The target is an ArpU family phage packaging/lysis transcriptional regulator from Enterococcaceae, or possibly one domain of it.

Target sequence: MKTKELLLEVDQIETKKKARLVLNQYRRWQRIAGRPAVDIKSPIITDMPKNDSVFNQVEKRVIERVNAEVERDKIIRALAALSLVNRQILYFTYCDIEKRSNLWIGNVIGFSDKNIEKLKSRALLEFAEAYQGGILVVLKK

Starting antibody Fv, with heavy and light chains each numbered sequentially: VH: QVQLVQSGAELKKPGASVKLSCKASGYDLINYLISWVKQATGQGLEWIGEIFPYFGETYYNEKFKGRATLTADKSTSTAYMELRSLRSEDSAVYFCARWDLFTIEPIWGTGTTVTVSS VL: DIQMTQSPSSLSASVGDRVTITCKASDHIFNQLAWYQQKPGQAPRLLISGASRRHTGVPSRFSGSGTGKDYTLTISSLQPEDFATYYCQQLDKPPYTFGGGTKVEIK

A model of the two together, with the target as the first chain:
Amino acid sequence: MKTKELLLEVDQIETKKKARLVLNQYRRWQRIAGRPAVDIKSPIITDMPKNDSVFNQVEKRVIERVNAEVERDKIIRALAALSLVNRQILYFTYCDIEKRSNLWIGNVIGFSDKNIEKLKSRALLEFAEAYQGGILVVLKK
Amino acid sequence: QVQLVQSGAELKKPGASVKLSCKASGYDLINYLISWVKQATGQGLEWIGEIFPYFGETYYNEKFKGRATLTADKSTSTAYMELRSLRSEDSAVYFCARWDLFTIEPIWGTGTTVTVSS
Amino acid sequence: DIQMTQSPSSLSASVGDRVTITCKASDHIFNQLAWYQQKPGQAPRLLISGASRRHTGVPSRFSGSGTGKDYTLTISSLQPEDFATYYCQQLDKPPYTFGGGTKVEIK
């Protein structure tokens, strides 16, 4: 009996949705990663912690910053694996400190704003494949 | 024009190895790459490969696979290229360039001349 | 690998001439093309990125155009300082290959 290996079809809508969910968190991760663990200009810092609840709050902020850095780094690593056009489209859409319009992105990379939206759709699929070994890729049932 | 500092000229014999350096001082950015480019005397530019120093990841032109090794030392902000089993065809100026991952604004190195002769 | 075919390999022109240099990619590169100027003994200088976006400080006489596989660098009025070799480079996917170069000589 001849058995053909079947390629499962990608659910593009759900895959892109998952990719957008991850990418929409980038600016949040970047803000958290940029926070100081301890505000050295606060008068409260001059009172050395003498109880576990204050010490635990400082430890919690350090852990949150490290976790945000890890999540941000996962996104950057995946973006670095894309073709340049797709990398730029997703970076300027989701990651740059300013939210860039499709018109602005198109002026940078030489495409109309309508073409940027089409390219963005393809870029999201590539991102999903690149992110953490493809864990965002959803297959049709 | 701001340029990356590269190591000095090298004179080598066939079969030897060379390790070139490229200092990208002051950069501790997740978003930059270091690429390497070969230019033989009177010839065009040839892309060798790149390294992403923050993650330590590399990509090589297949033509140089197995002979070129790209590394980086983040503590000194220095990228390295080692080229093994040198031939006379490897005589060239070797440039490094630092690229922003997203904005495509390269800063080129000063170039290192490698001469391979018997 | 995406191959870049650049033409002409050399040309001679007079000050004030319009100069056109072309690059053809073996596959679509989605406007991810840079143009460089290189003078002897120097590193390449970026002129154009994204096929048409002029880099900061580059004179307006330099322009880039094209799409798909076919790209052009134009110098609208050649100046004495434009004597150099020009290269294109595709930046869409690695290896990021260069064109063979165009040497521009001023008569």
């Amino acid at each position: 009996m001849k058995t053909k290996e079947l390629l499962l079809e990608v659910d593009q809508i759900e895959t892109k949705k998952k990719a957008r969910l991850v990418l929409n968190q980038y600016r949040r991760w970047q803000r958290i990663a940029g926070r100081p663990a301890v505000d050295i200009k606060s008068p409260i810092i001059t009172d050395m912690p003498k109880n576990d609840s204050v010490f635990n709050q400082v430890e919690k902020r350090v852990i949150e910053r490290v976790n945000a850095e890890v999540e941000r780094d996962k996104i950057i690593r995946a973006l670095a694996a894309l073709s340049l056009v797709n990398r730029q489209i997703l970076y300027f859409t989701y990651c740059d400190i300013e939210k860039r319009s499709n018109l602005w992105i198109g002026n940078v990379i030489g495409f109309s704003d309508k073409n940027i939206e089409k390219l963005k759709s393809r870029a999201l699929l590539e991102f999903a494949e690149a992110y953490q070994g493809g864990i965002l890729v959803v297959l049709k049932k | 024009q701001v340029q990356l500092v590269q190591s000095g000229a090298e004179l080598k014999k066939p079969g030897a190895s060379v390790k070139l350096s490229c200092k990208a001082s002051g950069y501790d950015l997740i978003n930059y790459l270091i690429s390497w480019v070969k230019q033989a005397t009177g010839q065009g530019l040839e892309w060798i490969g790149e390294i992403f120093p923050y993650f330590g990841e590399t990509y090589y032109n297949e033509k140089f696979k197995g002979r070129a090794t790209l590394t980086a030392d983040k503590s000194t902000s220095t990228a390295y290229m080692e080229l093994r089993s040198l031939r006379s065809e490897d005589s060239a100026v070797y440039f490094c360039a630092r690229w922003d991952l997203f904005t495509i604004e390269p800063i080129w190195g000063t170039g290192t001349t490698v001469t391979v002769s018997s | 690998d995406i191959q870049m075919t650049q033409s002409p390999s050399s040309l001679s022109a007079s000050v004030g001439d319009r100069v056109t240099i072309t690059c053809k990619a073996s596959d679509h590169i989605f406007n991810q093309l840079a143009w460089y100027q290189q003078k002897p003994g120097q590193a390449p200088r970026l002129l154009i990125s994204g096929a048409s976006r002029r880099h900061t400080g580059v004179p307006s006489r330099f322009s880039g155009s094209g799409t798909g596989k076919d790209y052009t660098l134009t110098i609208s009025s050649l100046q004495p300082e434009d004597f150099a070799t020009y290269y294109c480079q595709q930046l869409d996917k690695p290896p990021y290959t260069f064109g063979g170069g165009t040497k521009v000589e001023i008569k």

All structures and outcomes here are computed predictions, not measurements, and real binding may differ.

Does light Y96R disrupt the binder's association with the target? No, association is predicted to improve, and this variant becomes the incumbent. The CDR-L3 tyrosine only grazes target R87, and the arginine brings a like charge near it, which hardly explains a gain. The benefit may be indirect: light F30 now reaches target L119, and light N31 and Q32 gain hydrogen bonds to the target's I109 backbone and Q88, respectively.

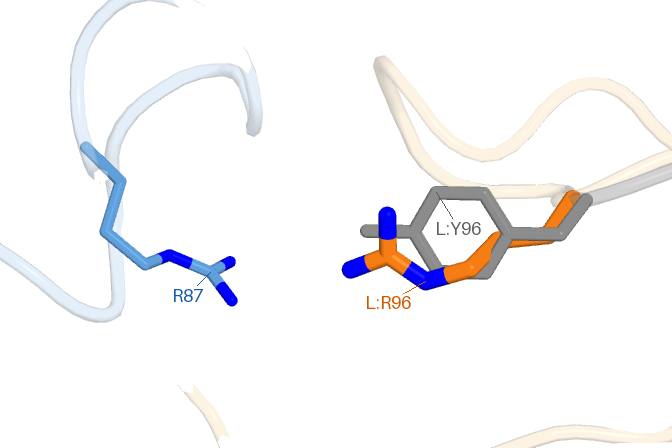
Light Y96R near target R87, with the old side chain gray, the new one orange and target residues blue. Each close-up shows one of several predicted models, with close polar atoms joined by dashes; the text follows the consensus of the predictions, so the two can differ.

Do heavy I30N, F55I and L101G render the binder less effective? Yes, it is predicted to be far less effective, and the incumbent stays. In the incumbent, heavy I30 rests on target I76, heavy F55 covers target D73, I76 and R77, and the heavy L101 backbone bonds to target R87. The variant cannot be placed reliably. Lost hydrophobic surface or a looser CDR-H3 could be responsible, but this step cannot separate them.

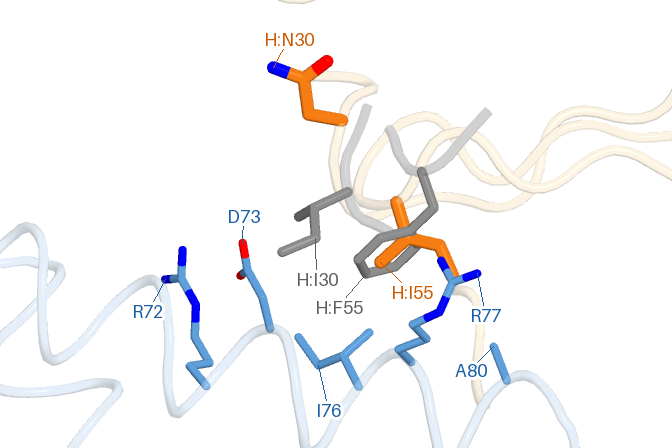
Heavy F55I and I30N beside target R72, D73, I76, R77 and A80.

How would binding shift if the binder took on light K93R? It would probably stay about the same, so the change is not kept. The CDR-L3 lysine lies against target S83, while the arginine finds no lasting partner. Elsewhere, light R53 gains a hydrogen bond to the target's V108 backbone. The S83 contact seems to count for little.

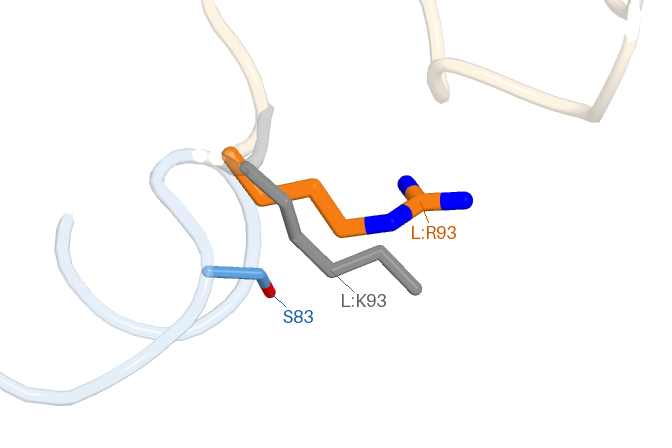
Light K93R beside target S83.

How does a variant with heavy Y54W, heavy F55Y and light D92F fare against the incumbent? It fares far worse in the prediction and is dropped. In CDR-H2, tryptophan loses the tyrosine's hydrogen bond to target D73, and heavy Y55 bonds to the target's R77 backbone but leaves D73 and I76. Light F92 gives up the aspartate's hydrogen bonds to the target's L84 and V85 backbone. A salt bridge forms between heavy D28 and target R72, but another, between heavy E57 and target R77, disappears. The larger side chains may fit these polar contacts poorly.

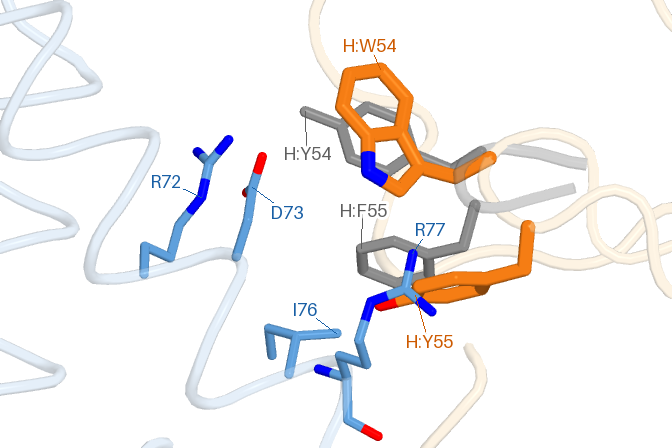
Heavy F55Y and Y54W beside target R72, D73, I76 and R77.

Consider heavy L101P. Does it raise, lower or preserve binding? It lowers predicted binding sharply and is discarded. The leucine's backbone hydrogen-bonds to target R87, whereas the proline variant has no dependable docked position. Proline restricts the backbone, so it may distort the part of CDR-H3 that meets R87.

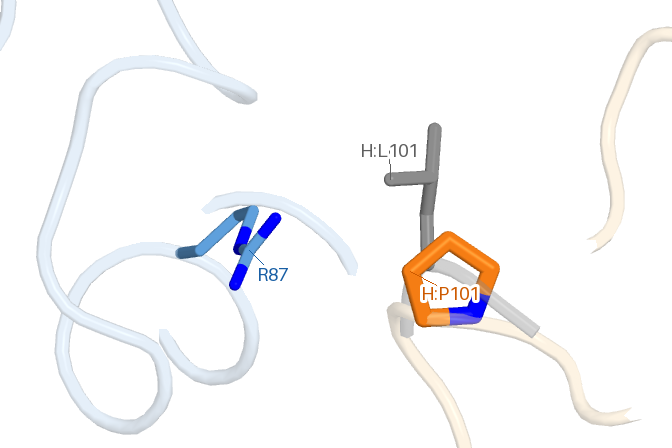
Heavy L101P beside target R87.

Does light G50K disrupt association with the target? Yes, the modelled association weakens, and the incumbent stands. The CDR-L2 glycine has no stable contact, while the lysine leans on target V108. Meanwhile, contact with target I76 passes from heavy F102 to heavy F52. These contacts leave the loss unexplained, though a long, charged side chain may be awkward beside valine.

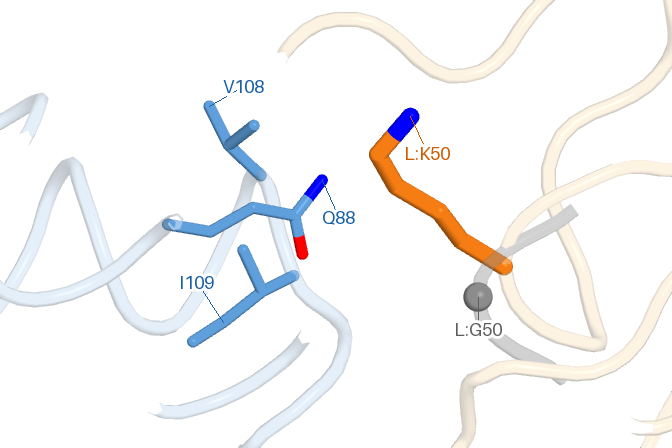
Light G50K near target Q88, V108 and I109.

Do heavy F55L, heavy E57L and light R53N make the binder less effective? No, it is predicted to be more effective, and all three enter the incumbent. Heavy L55 keeps the phenylalanine's contacts with target D73, I76 and R77, and its backbone adds a hydrogen bond to R77. Heavy L57 loses the salt bridge but still lies along R77, whose hydrocarbon stem can suit a leucine. In CDR-L2, light N53 turns a glancing contact into a hydrogen bond with the target's V108 backbone. Heavy Y54 also gains a bond to target R72. No single change can take the credit.

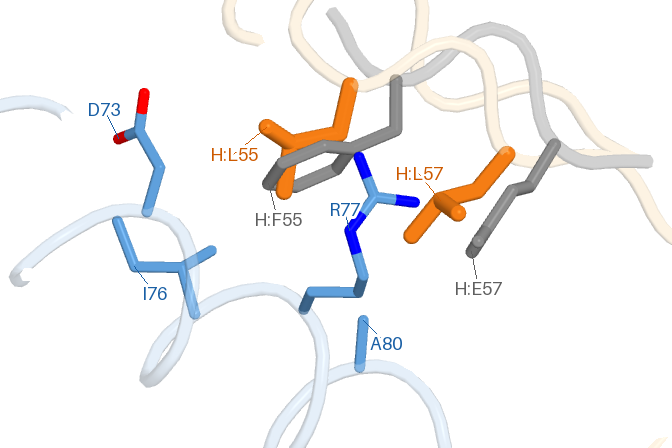
Heavy F55L and E57L beside target D73, I76, R77 and A80.

How would binding shift with heavy Y54F, heavy L57F and light N53Y? It would likely weaken greatly, so none is kept. Without the hydroxyl, heavy F54 still touches target D73 but loses the hydrogen bonds to R72 and D73. Light Y53 trades its bond to the target's V108 backbone for packing on N107 and V108. Heavy F57 extends from target R77 to A80, while light F30 leaves target V85 and F111. The added packing apparently cannot make up for these losses.

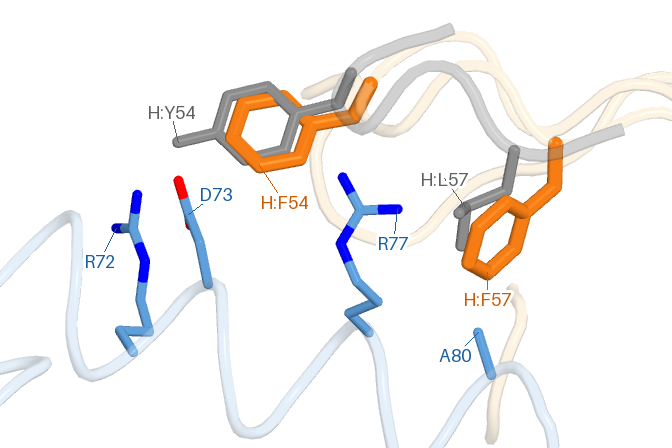
Heavy Y54F and L57F beside target R72, D73, R77 and A80.

How does the light K93L variant compare with the incumbent? It is predicted to fare about equally and is not adopted. Leucine rests on target S83 just as lysine does, which suggests that the positive charge is dispensable.

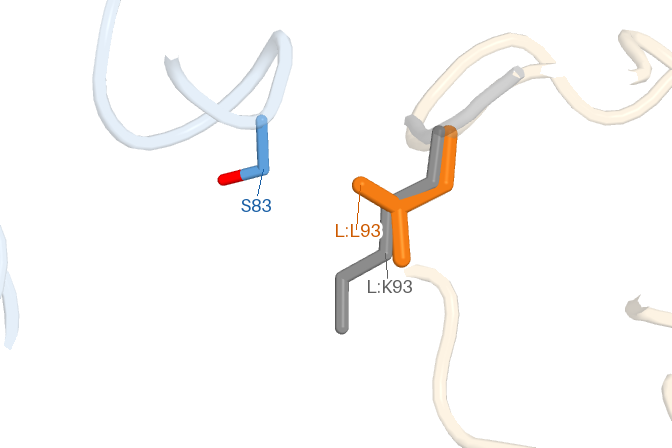
Light K93L beside target S83.

Consider heavy L29S with light D92N and K93Y. Do they raise, lower or preserve binding? They roughly preserve computed binding, and the incumbent remains. Heavy position 29 has no regular target contact as either residue, and light Y93 still meets target S83. Light N92, close to aspartate in shape, retains the hydrogen bonds to the target's L84 and V85 backbone and adds packing on V85. These bonds seem not to need a negative charge.

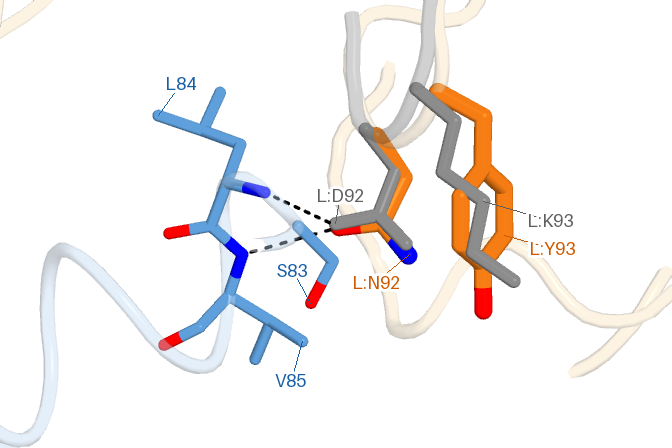
Light D92N and K93Y beside target S83, L84 and V85.

Do heavy L55R, light F30W and light N53L disrupt association? Yes, severe disruption is predicted, and the changes are set aside. The model settles on no trustworthy arrangement. Arginine replaces a leucine lying against target R77, risking repulsion. Tryptophan enlarges the CDR-L1 ring that fits against target V85, F111 and L119, and the leucine side chain cannot hydrogen-bond to the target's V108 backbone as asparagine can. Any of these could contribute.

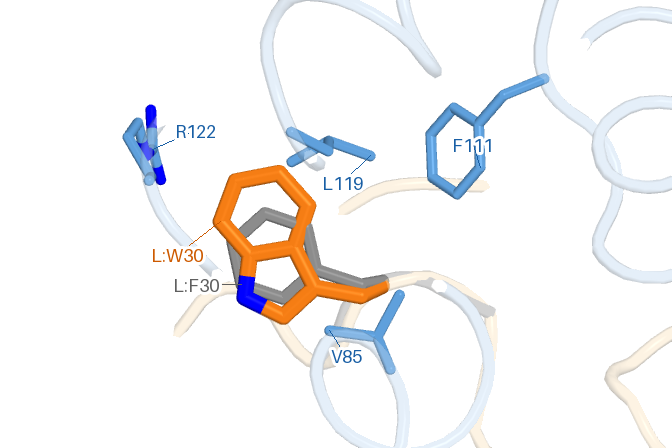
Light F30W, laid onto the earlier design's pose, near target V85, F111, L119 and R122.

Do heavy L57D, heavy F102V and light Q32I leave the binder less effective? Yes, far less effective by prediction, so the incumbent holds. The variant's placement is too uncertain to read contacts from. Valine probably cannot span target L79, R87 and Y91 as heavy F102 does, and isoleucine lacks the amide with which light Q32 can bond to target Q88. Aspartate offers target R77 an opposite charge but less packing surface. Their separate effects are unknown.

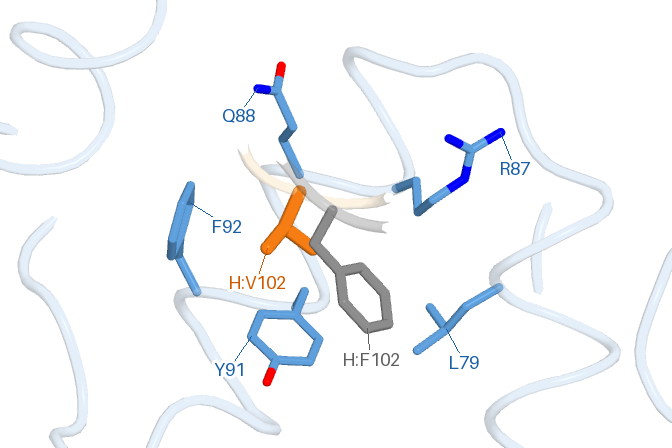
Heavy F102V near target L79, R87, Q88, Y91 and F92.

How would binding shift with heavy L101I, light N31M and light D92N? It would likely weaken, and the variant is passed over. Heavy I101 keeps the backbone bond to target R87 but no longer packs on A80 and R87. Light M31 merely touches target G110, losing the asparagine's bonds to the I109 and G110 backbone and its contact with F111. Light N92 again keeps its hydrogen bonds, so the other two changes are likelier causes.

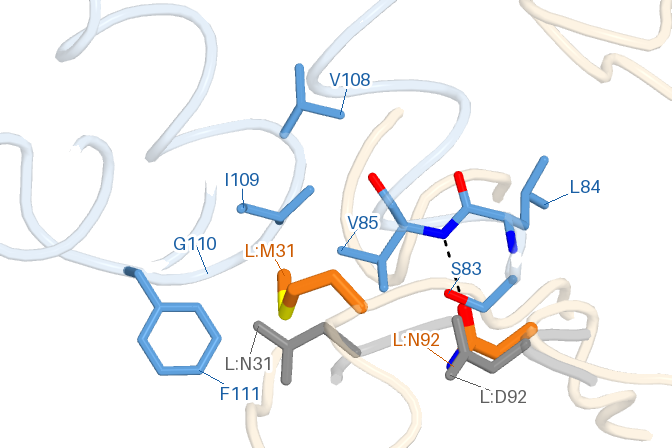
Light D92N and N31M near target S83 to V85 and V108 to F111.

How does a variant with heavy I104P, light D92N and light R96Y fare? It fares about equally in the model and is not taken forward. Proline sits on target L84 as isoleucine does, and light N92 keeps its bonds. The restored light Y96 only brushes target R87, removing the like-charge pairing, while light N31 moves its hydrogen bonding from the target's I109 and G110 backbone to that of V108. Light R96 thus appears inessential in this combination.

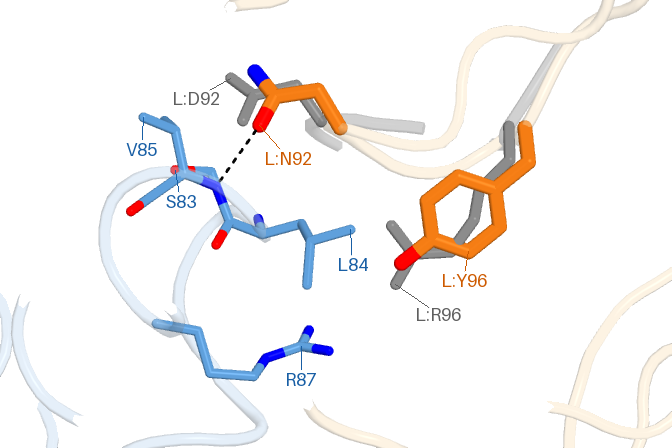
Light D92N and R96Y near target S83, L84, V85 and R87.

Consider heavy L57I. Does it raise, lower or preserve binding? Predicted binding is about preserved, so leucine stays. Both isomers lie against target R77, and the position of the branch seems unimportant.

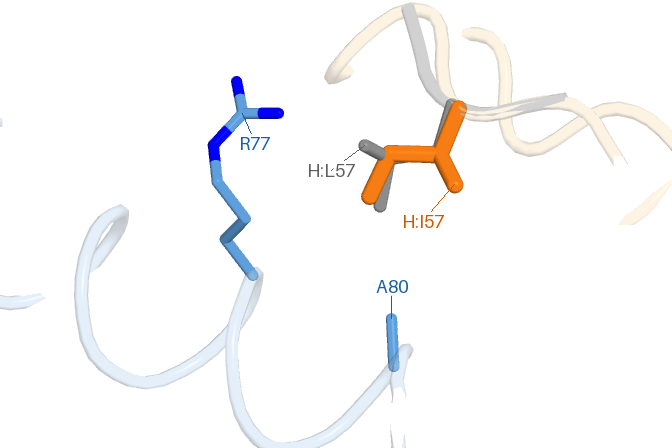
Heavy L57I beside target R77 and A80.

The best design overall carries heavy F55L and E57L with light R53N and Y96R. It is predicted to bind far better than the start, with a confidently modelled interface.

Final sequence: VH: QVQLVQSGAELKKPGASVKLSCKASGYDLINYLISWVKQATGQGLEWIGEIFPYLGLTYYNEKFKGRATLTADKSTSTAYMELRSLRSEDSAVYFCARWDLFTIEPIWGTGTTVTVSS VL: DIQMTQSPSSLSASVGDRVTITCKASDHIFNQLAWYQQKPGQAPRLLISGASNRHTGVPSRFSGSGTGKDYTLTISSLQPEDFATYYCQQLDKPPRTFGGGTKVEIK

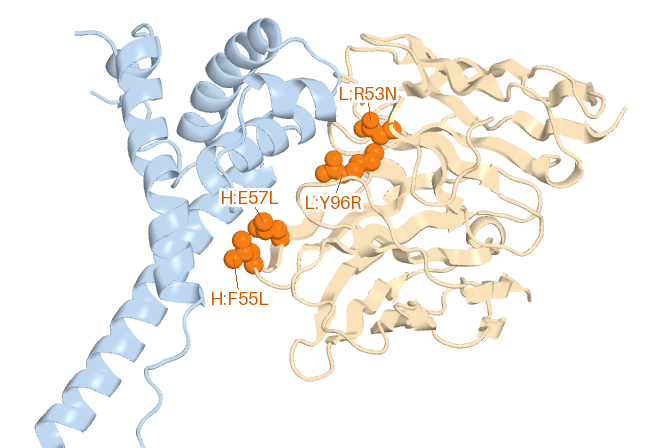
The final complex, with the target pale blue, the binder pale orange and side chains that differ from the start shown as orange spheres.

What does this target want from a binder? The predictions favor hydrophobic packing framed by hydrogen bonds, though much of the evidence comes from grouped changes. On the heavy chain, they favor Y54 bonding to target R72 and D73, medium aliphatic side chains at 55 and 57 along target R77, and L101 and F102 around target R87. On the light chain, they favor F30 against target V85, F111 and L119, Q32 bonding to target Q88, N31 and N53 bonding to the target's V108 to G110 backbone, and aspartate or asparagine at 92 for the target's L84 and V85 backbone. Light 93 is tolerant, and light R96 helps in one setting for unclear reasons.

The predictions argue against proline at heavy 101 and lysine at light 50. Less directly, they argue against shrinking heavy F102 or replacing the hydrogen-bonding side chains with greasier ones.